# Mutating a minibinder against a DUF6933 protein

The target is a DUF6933 domain-containing protein from unclassified Candidatus Omnitrophota, possibly just one domain of it.

Target sequence: MLLRCTKKLLKELGLANSHLVDDIADESTLGEWYANLFFVQHQKCIIFTNARTLFTFISFHVSRAEIRSNLDKLFRRELGRILLEEDFDGALIQRLVNECSRLQFARTKDRSILGIMVDHVKNIKWTVMRYGGLVEASYSRIIKQLNRTPFLTQEFTYSIEELRRVLGIRFSTSSHPPSFITQLRTF

Its site combines helical residues, including N123, W126, R130 and Q145, with loop residues such as P150, L152 and Y158.

Starting binder: AEKVFRRVLRREGLSEEQVDEVTRRALELKREGRLDFEALVELLWEAMGERPPDLFVQGLVNIVQRM

Here is the predicted structure of the unmutated complex.
């Protein structure tokens, strides 16, 4: 699975240019992901955004050791966790997570995806400030809300809905997905 | 930018009349230098009949700023 990392994240990983791959075919179901390092309340975090769907998750409060030594395990664990919290089927989760068993690192290329990721980070920082801090109990809620947040390049759907569409999953029996308000009420 | 804003409102179940009214008022707030989270959450709450989540509103503030 190809992970396109920003310069900040590559430096944190300790990867030289010789360790980076060029553009290679990514045959995983969801394709390549973008990753960036950011800080909120002096806590180191990584944002991961899927290039095909714009579905996003965050690893909050990560250590340098976890990044340098275990980024692949961190990615798989956090992806599996958020997909379970989004009520995906366990067999599908296992298949998707298993496709991420080996990370290959590359530079970012699509500036529009980077712009979306920057907007997500701004929104995370804004909500953390508004609620007086970042607490572990809010991690899942923040990620769920991000994937239901409108942004300028969103053409048809929220990122969670695009993920479901690519995976061949319908949210309801209606031709129109439920609103975010209805979805949040059922949780 | 406005196209995305209107589509998001339609997706949340607003009628075309409501979409037009909310869009007009959001642009008015921007023109008057009064567009912020609190102004837009109040506008959307009135139109939707319930308070939308904070990150949804903040996402729309960012879109209106570029309209």
């Amino acid at each position: 699975m190809l992970l396109r990392c920003t310069k900040k994240l590559l430096k944190e990983l300790g990867l030289a240019n010789s360790h980076l791959v060029d553009d290679i075919a990514d045959e995983s179901t969801l394709g390549e992901w973008y990753a960036n390092l950011f800080f909120v309340q002096h806590q180191k975090c990584i944002i991961f955004t899927n290039a095909r769907t714009l579905f996003t998750f965050i690893s909050f409060h990560v250590s340098r050791a976890e990044i340098r030594s275990n980024l692949d395990k961190l990615f798989r664990r956090e992806l599996g966790r958020i997909l379970l919290e989004e009520d995906f089927d366990g067999a599908l989760i296992q298949r998707l997570v298993n496709e991420c068993s080996r990370l290959q690192f590359a530079r970012t290329k699509d500036r529009s995806i980077l712009g979306i990721m920057v907007d997500h980070v701004k929104n995370i920082k804004w909500t953390v400030m508004r609620y007086g801090g970042l607490v572990e109990a809010s991690y899942s809620r923040i990620i769920k809300q991000l994937n239901r947040t409108p942004f300028l390049t969103q053409e048809f759907t929220y990122s969670i809905e695009e993920l479901r569409r690519v995976l061949g999953i319908r949210f309801s029996t209606s031709s129109h997905p439920p609103s975010f308000i209805t979805q949040l009420r059922t949780f | 930018a406005e196209k995305v804003f209107r589509r998001v409102l339609r997706r949340e179940g607003l009628s075309e009349e409501q979409v037009d009214e909310v869009t007009r008022r959001a642009l008015e707030l921007k023109r008057e230098g009064r567009l912020d989270f609190e102004a837009l959450v109040e506008l959307l709450w009135e139109a939707m009949g319930e308070r939308p989540p904070d990150l949804f509103v903040q996402g729309l503030v960012n879109i209106v700023q570029r309209m």

The binder has 67 residues, so any residue numbered above 100 is the target's. All structures and outcomes here are computed, with no experimental confirmation. Each mutant is made from the running best, initially the starting binder, and its mutations carry forward only if it takes over that role.

## Mutant 1

The binder bearing E to D at position 38 is predicted to stick to the target about as well as the running best. The shorter acid on helix 3 keeps the salt bridge to target R130, while binder R7 loses its contacts with E155 and F156. The starting binder stays.

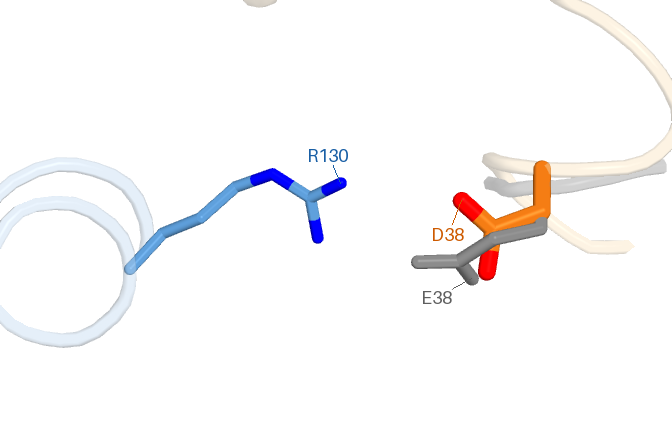
E to D at position 38 beside target R130, with the old side chain gray, the new one orange and the target blue. Here and below, any dashes link polar atoms that lie close in one sampled model; the text goes by what most predictions agree on, which may be fewer bonds.

## Mutant 2

For the variant with E to Q at position 50, P to M at 53 and G to W at 59, predicted affinity declines sharply. Binder loop residues E50 and P53 originally meet target R185 and L184, respectively. The mutant has no reliable pose, but tryptophan may be too bulky where glycine lies near T149 and P150.

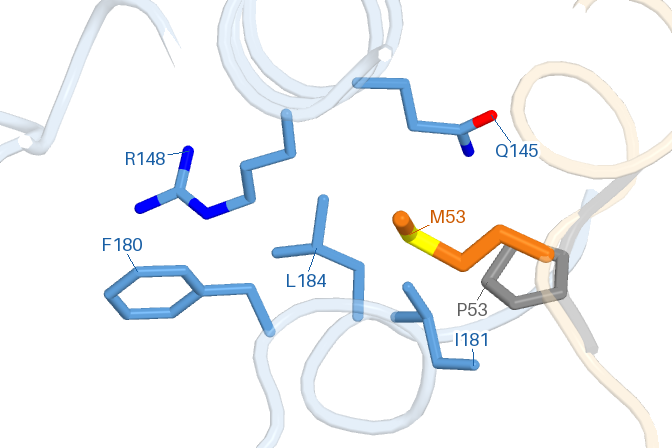
P to M at position 53, with target Q145, F180 and L184.

## Mutant 3

If you change V to M at position 4, E to R at 38 and R to Y at 51, modelled binding goes down. M4 on helix 1 reaches target P150 and T157, but neither R38 nor Y51 makes a lasting contact. Losing the salt bridge to R130 may outweigh the added packing.

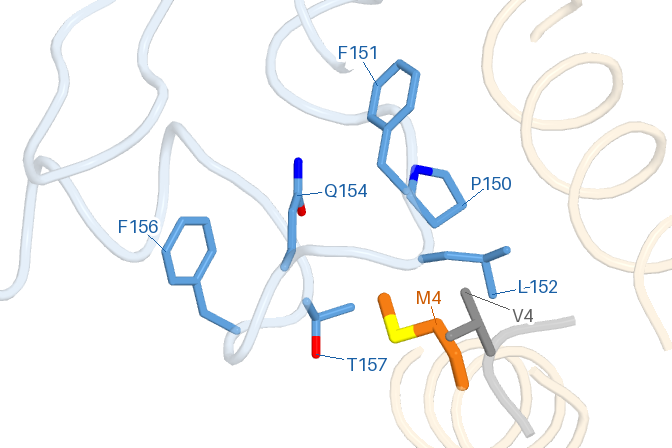
V to M at position 4, with target P150, L152 and T157.

## Mutant 4

Predicted affinity following R to H at position 11, E to D at 38 and Q to L at 58 turns out higher. H11 on helix 1 replaces a salt bridge to target E161 with a hydrogen bond and rests against T157 and Y158. L58 on helix 4 lays a nonpolar side chain on W126 and adds N123. Since D38 alone changes little, the gain probably involves one or both of the others. All three enter the running best.

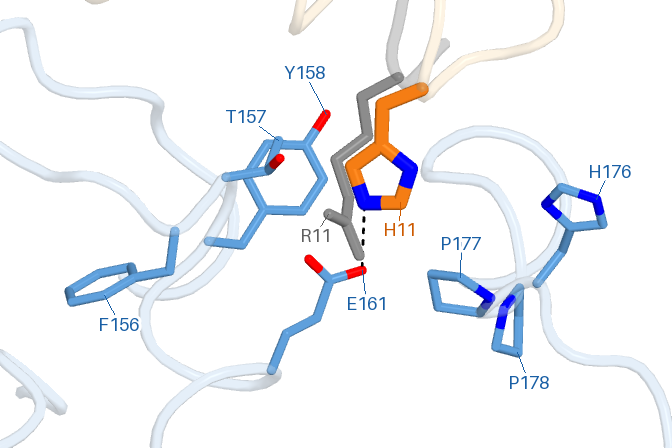
R to H at position 11, with target T157, Y158 and E161.

## Mutant 5

Changing E to T at position 12, L to Q at 55 and R to I at 66 is predicted to make binding far worse. No dependable pose emerges. L55 on helix 4 normally sits against target I142 and L146, where a polar amide probably fits poorly. E12's hydrogen bond to Y158 and R66's contact with L152 are also at stake.

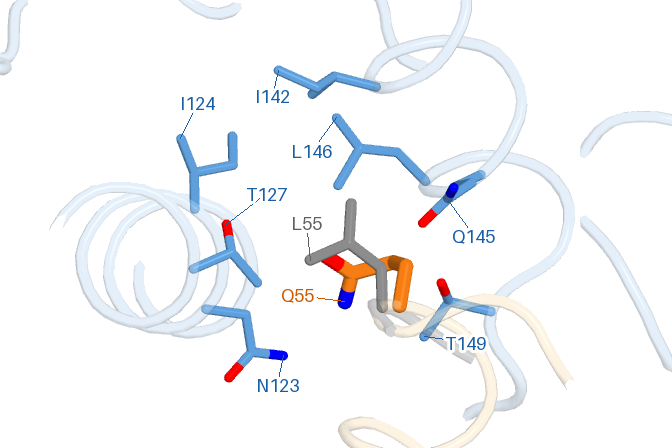
L to Q at position 55, overlaid on the earlier pose, with target I142, Q145 and L146.

## Mutant 6

The variant with H to R at position 11, E to R at 42 and L to Y at 58, modelled with the target, seems a much weaker binder. R11 regains the salt bridge to target E161, and position 42 stays off the interface. Y58 keeps N123 but loses W126, a possible cause that is not isolated here.

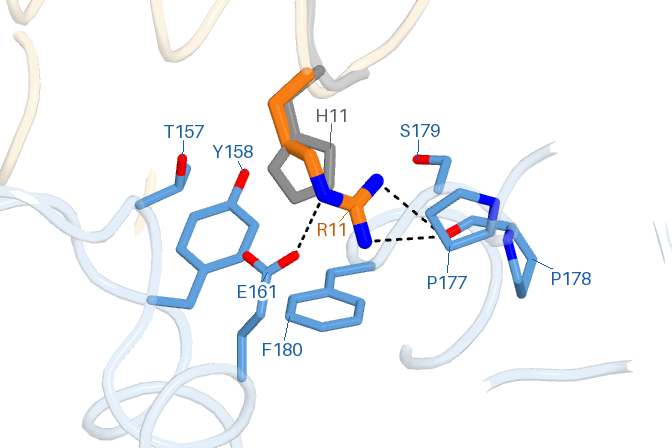
H to R at position 11, with target Y158, E161 and F180.

## Mutant 7

The binder bearing L to T at position 58 is expected to stick less well than the running best. Threonine still touches target N123 and W126 and adds a hydrogen bond to N123, while binder E50 loses its salt bridge to R185. Leucine's larger nonpolar surface may suit the tryptophan ring better.

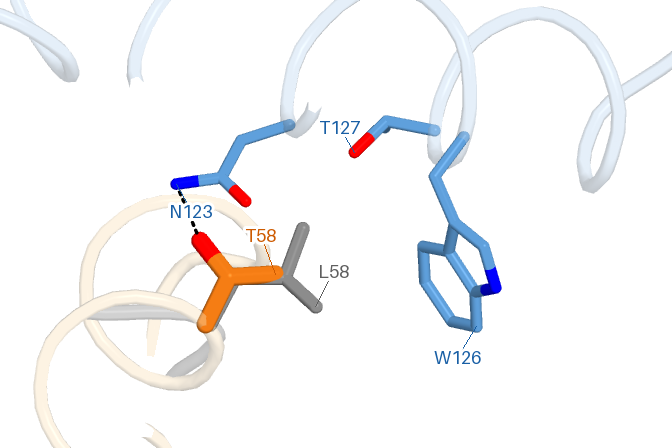
L to T at position 58, with target N123, W126 and T127.

## Mutant 8

For the variant with D to S at position 38, computed affinity declines. Neutral serine gives up the salt bridge to target R130, and binder R51 now lies near that arginine, suggesting that the patch needs a negative partner.

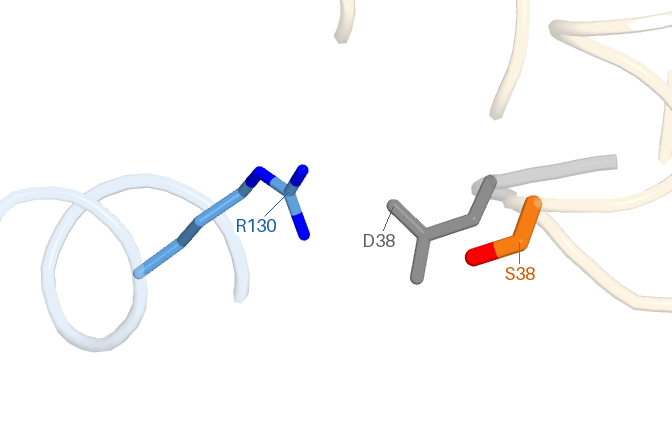
D to S at position 38, with target R130.

## Mutant 9

If you change A to L at position 1, F to T at 37 and F to L at 56, predicted binding goes down steeply. Two rings disappear: F37 from target W126 and R130, and F56 from P150 and Y158. Either loss could matter, but the mutant cannot be placed reliably.

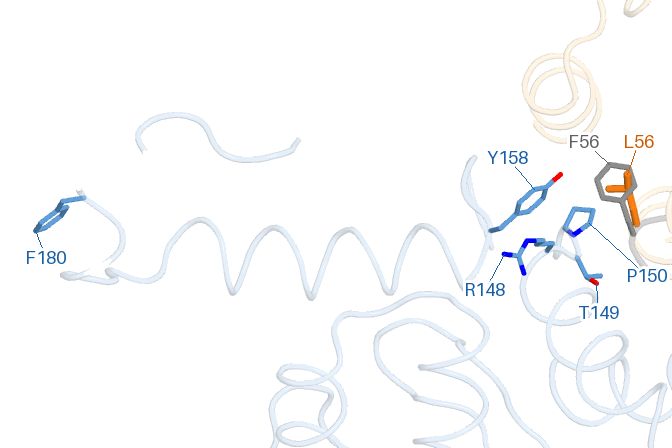
F to L at position 56, with target P150 and Y158.

## Mutant 10

Modelled affinity following E to M at position 12, M to Y at 48 and F to L at 56 turns out much lower. M12 and Y48 both touch target I181, but Y158 loses E12's hydrogen bond and F56's ring. The new packing apparently cannot replace them.

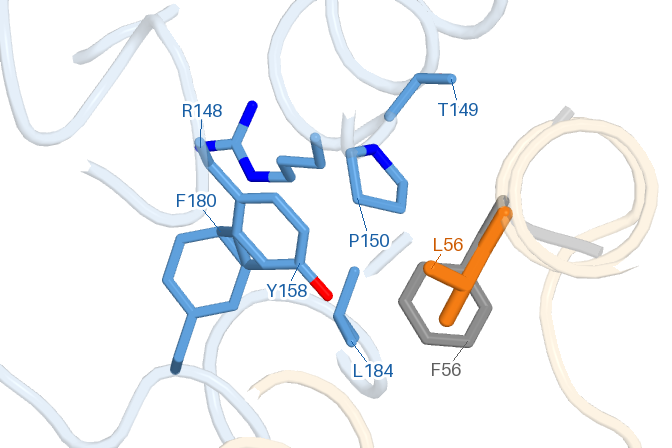
F to L at position 56, with target P150, Y158 and F180.

## Mutant 11

Changing A to M at position 1 is predicted to weaken binding. The terminal methionine reaches target L152 while binder V4 loses it. This exchange does not clearly explain the decline.

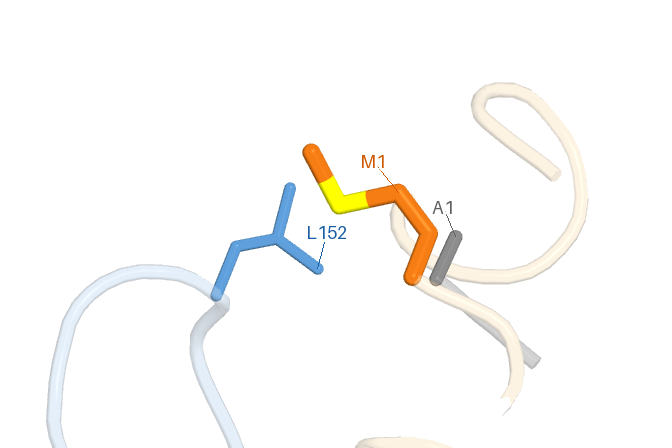
A to M at position 1, with target L152.

## Mutant 12

The variant with P to L at position 53, as modelled, seems to bind about the same. This loop residue keeps target Q145 and trades L184 for F180, plausibly an even exchange of nonpolar contacts. Proline stays.

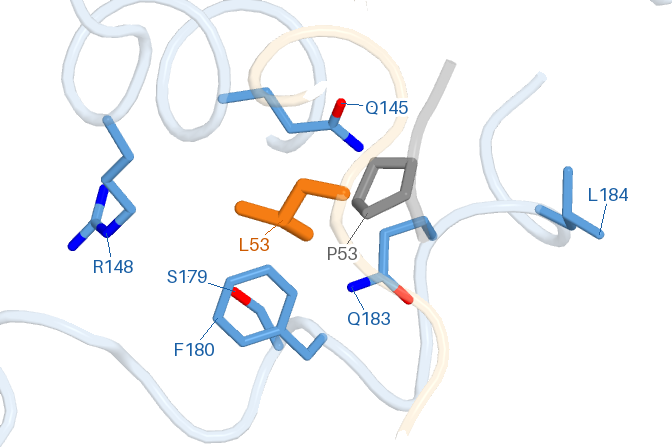
P to L at position 53, with target Q145, F180 and L184.

## Mutant 13

The binder bearing V to M at position 8, E to M at 12 and D to N at 38 is predicted to stick far worse than the running best. The methionines reach target F156 and F180, but hydrogen bonds from E12 to Y158 and H11 to E161 vanish. Uncharged N38 only grazes R130. Together, these polar losses probably outweigh the packing.

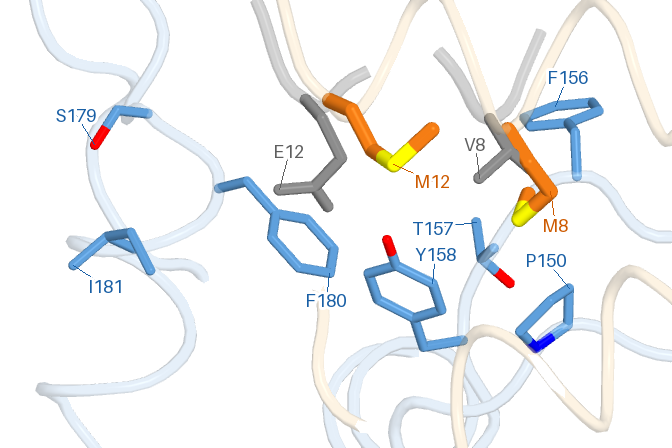
E to M at position 12 and V to M at 8, with target P150, F156, Y158 and F180.

## Mutant 14

For the variant with H to N at position 11, G to L at 59 and R to Y at 66, predicted affinity falls sharply. Without a trustworthy pose, the cause is unclear. As in mutant 2, enlarging G59 may crowd helix 4 against target T149 and P150.

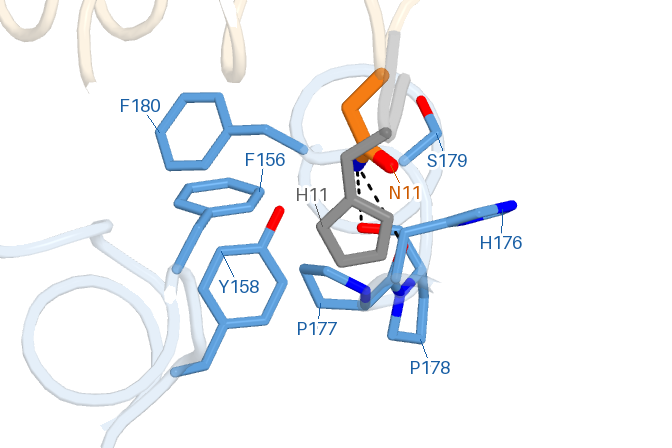
H to N at position 11, with target F156, Y158 and P177.

## Mutant 15

If you change L to F at position 55, predicted binding goes up. Phenylalanine keeps leucine's contacts with target N123, I142, Q145 and L146, including the backbone hydrogen bond to Q145, and also reaches I124. The ring seems to fill this largely nonpolar pocket more completely. F55 joins the running best.

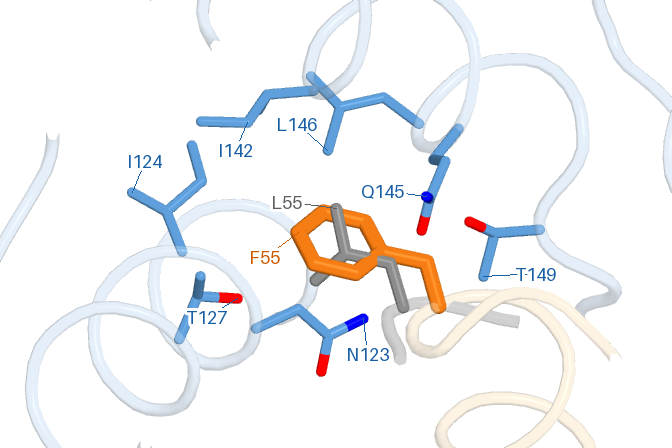
L to F at position 55, with target I124, I142 and L146.

## Mutant 16

Computed affinity following F to Y at position 37, E to Q at 50 and F to L at 55 turns out lower. Y37 keeps target W126 and R130, and position 50 has no stable contact either way. L55 no longer reaches I124, making that reversal the likely cause.

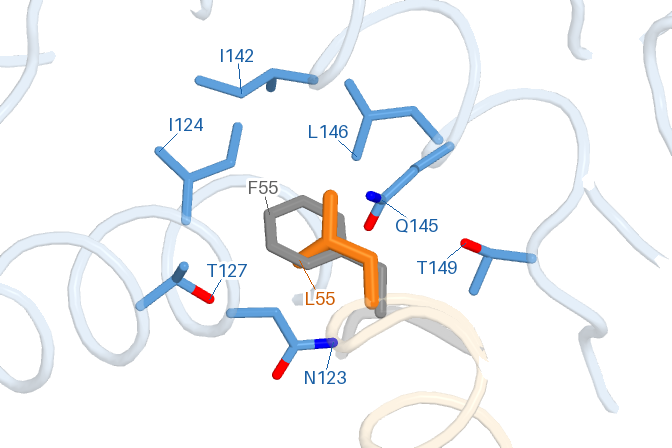
F to L at position 55, with target I124, I142 and L146.

## Mutant 17

Changing F to W at position 37, L to Y at 58 and R to G at 66 is expected to make binding much worse. W37 keeps target W126 but leaves R130, whose salt bridge shifts from binder D38 to D54. Y58 adds a hydrogen bond to N123's backbone. G66 loses L152 and may loosen helix 4, though no single mutation can be blamed.

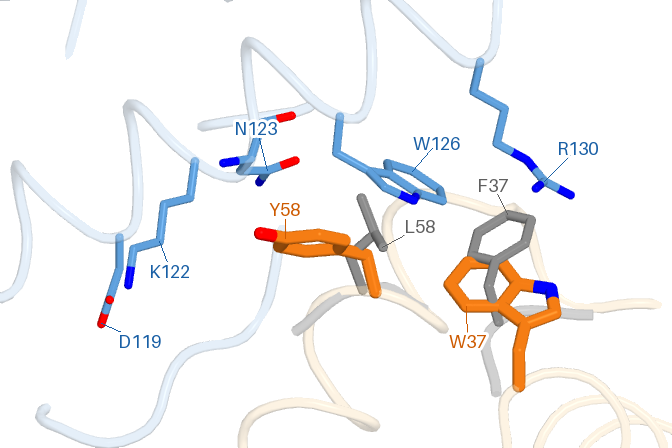
L to Y at position 58 and F to W at 37, with target N123, W126 and R130.

## Mutant 18

The variant with A to T at position 1, F to L at 56 and L to R at 58 is modelled as a far weaker binder. T1 keeps target L152, but L56 loses Y158 and binder F55 loses I124. R58 hydrogen-bonds to N123, which apparently cannot offset the lost packing.

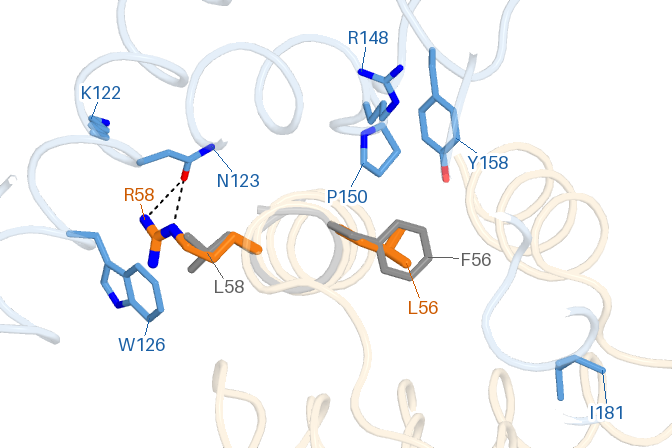
F to L at position 56 and L to R at 58, with target N123, W126, P150 and Y158.

## The best design and what the target wants

Mutant 15 is the overall best, predicted to bind far better than the start. It carries R to H at position 11, E to D at 38, L to F at 55 and Q to L at 58.

Final binder: AEKVFRRVLRHEGLSEEQVDEVTRRALELKREGRLDFDALVELLWEAMGERPPDFFVLGLVNIVQRM

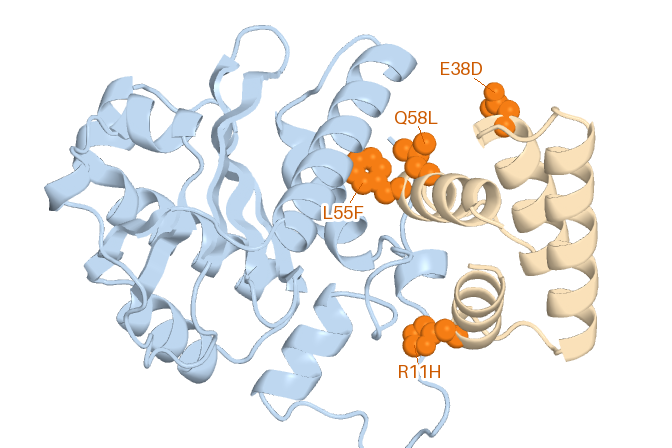
The final complex, with the target pale blue, the binder pale orange and the changed side chains as orange spheres.

The predictions favor a nonpolar face on binder helix 4: phenylalanine at 55 among target I124, I142 and L146, and leucine at 58 against W126. They also favor an acid at 38, of either length, opposite R130. Combined mutations give less direct support for phenylalanine at 37 beside W126 and at 56 against P150 and Y158, and for H11 and E12 hydrogen-bonding to E161 and Y158.

The predictions argue against removing the negative charge at 38, trading leucine at 58 for a hydrogen-bonding side chain, or placing methionine at 1. More tentatively, they favor keeping glycine at 59 and avoiding a polar residue at 55.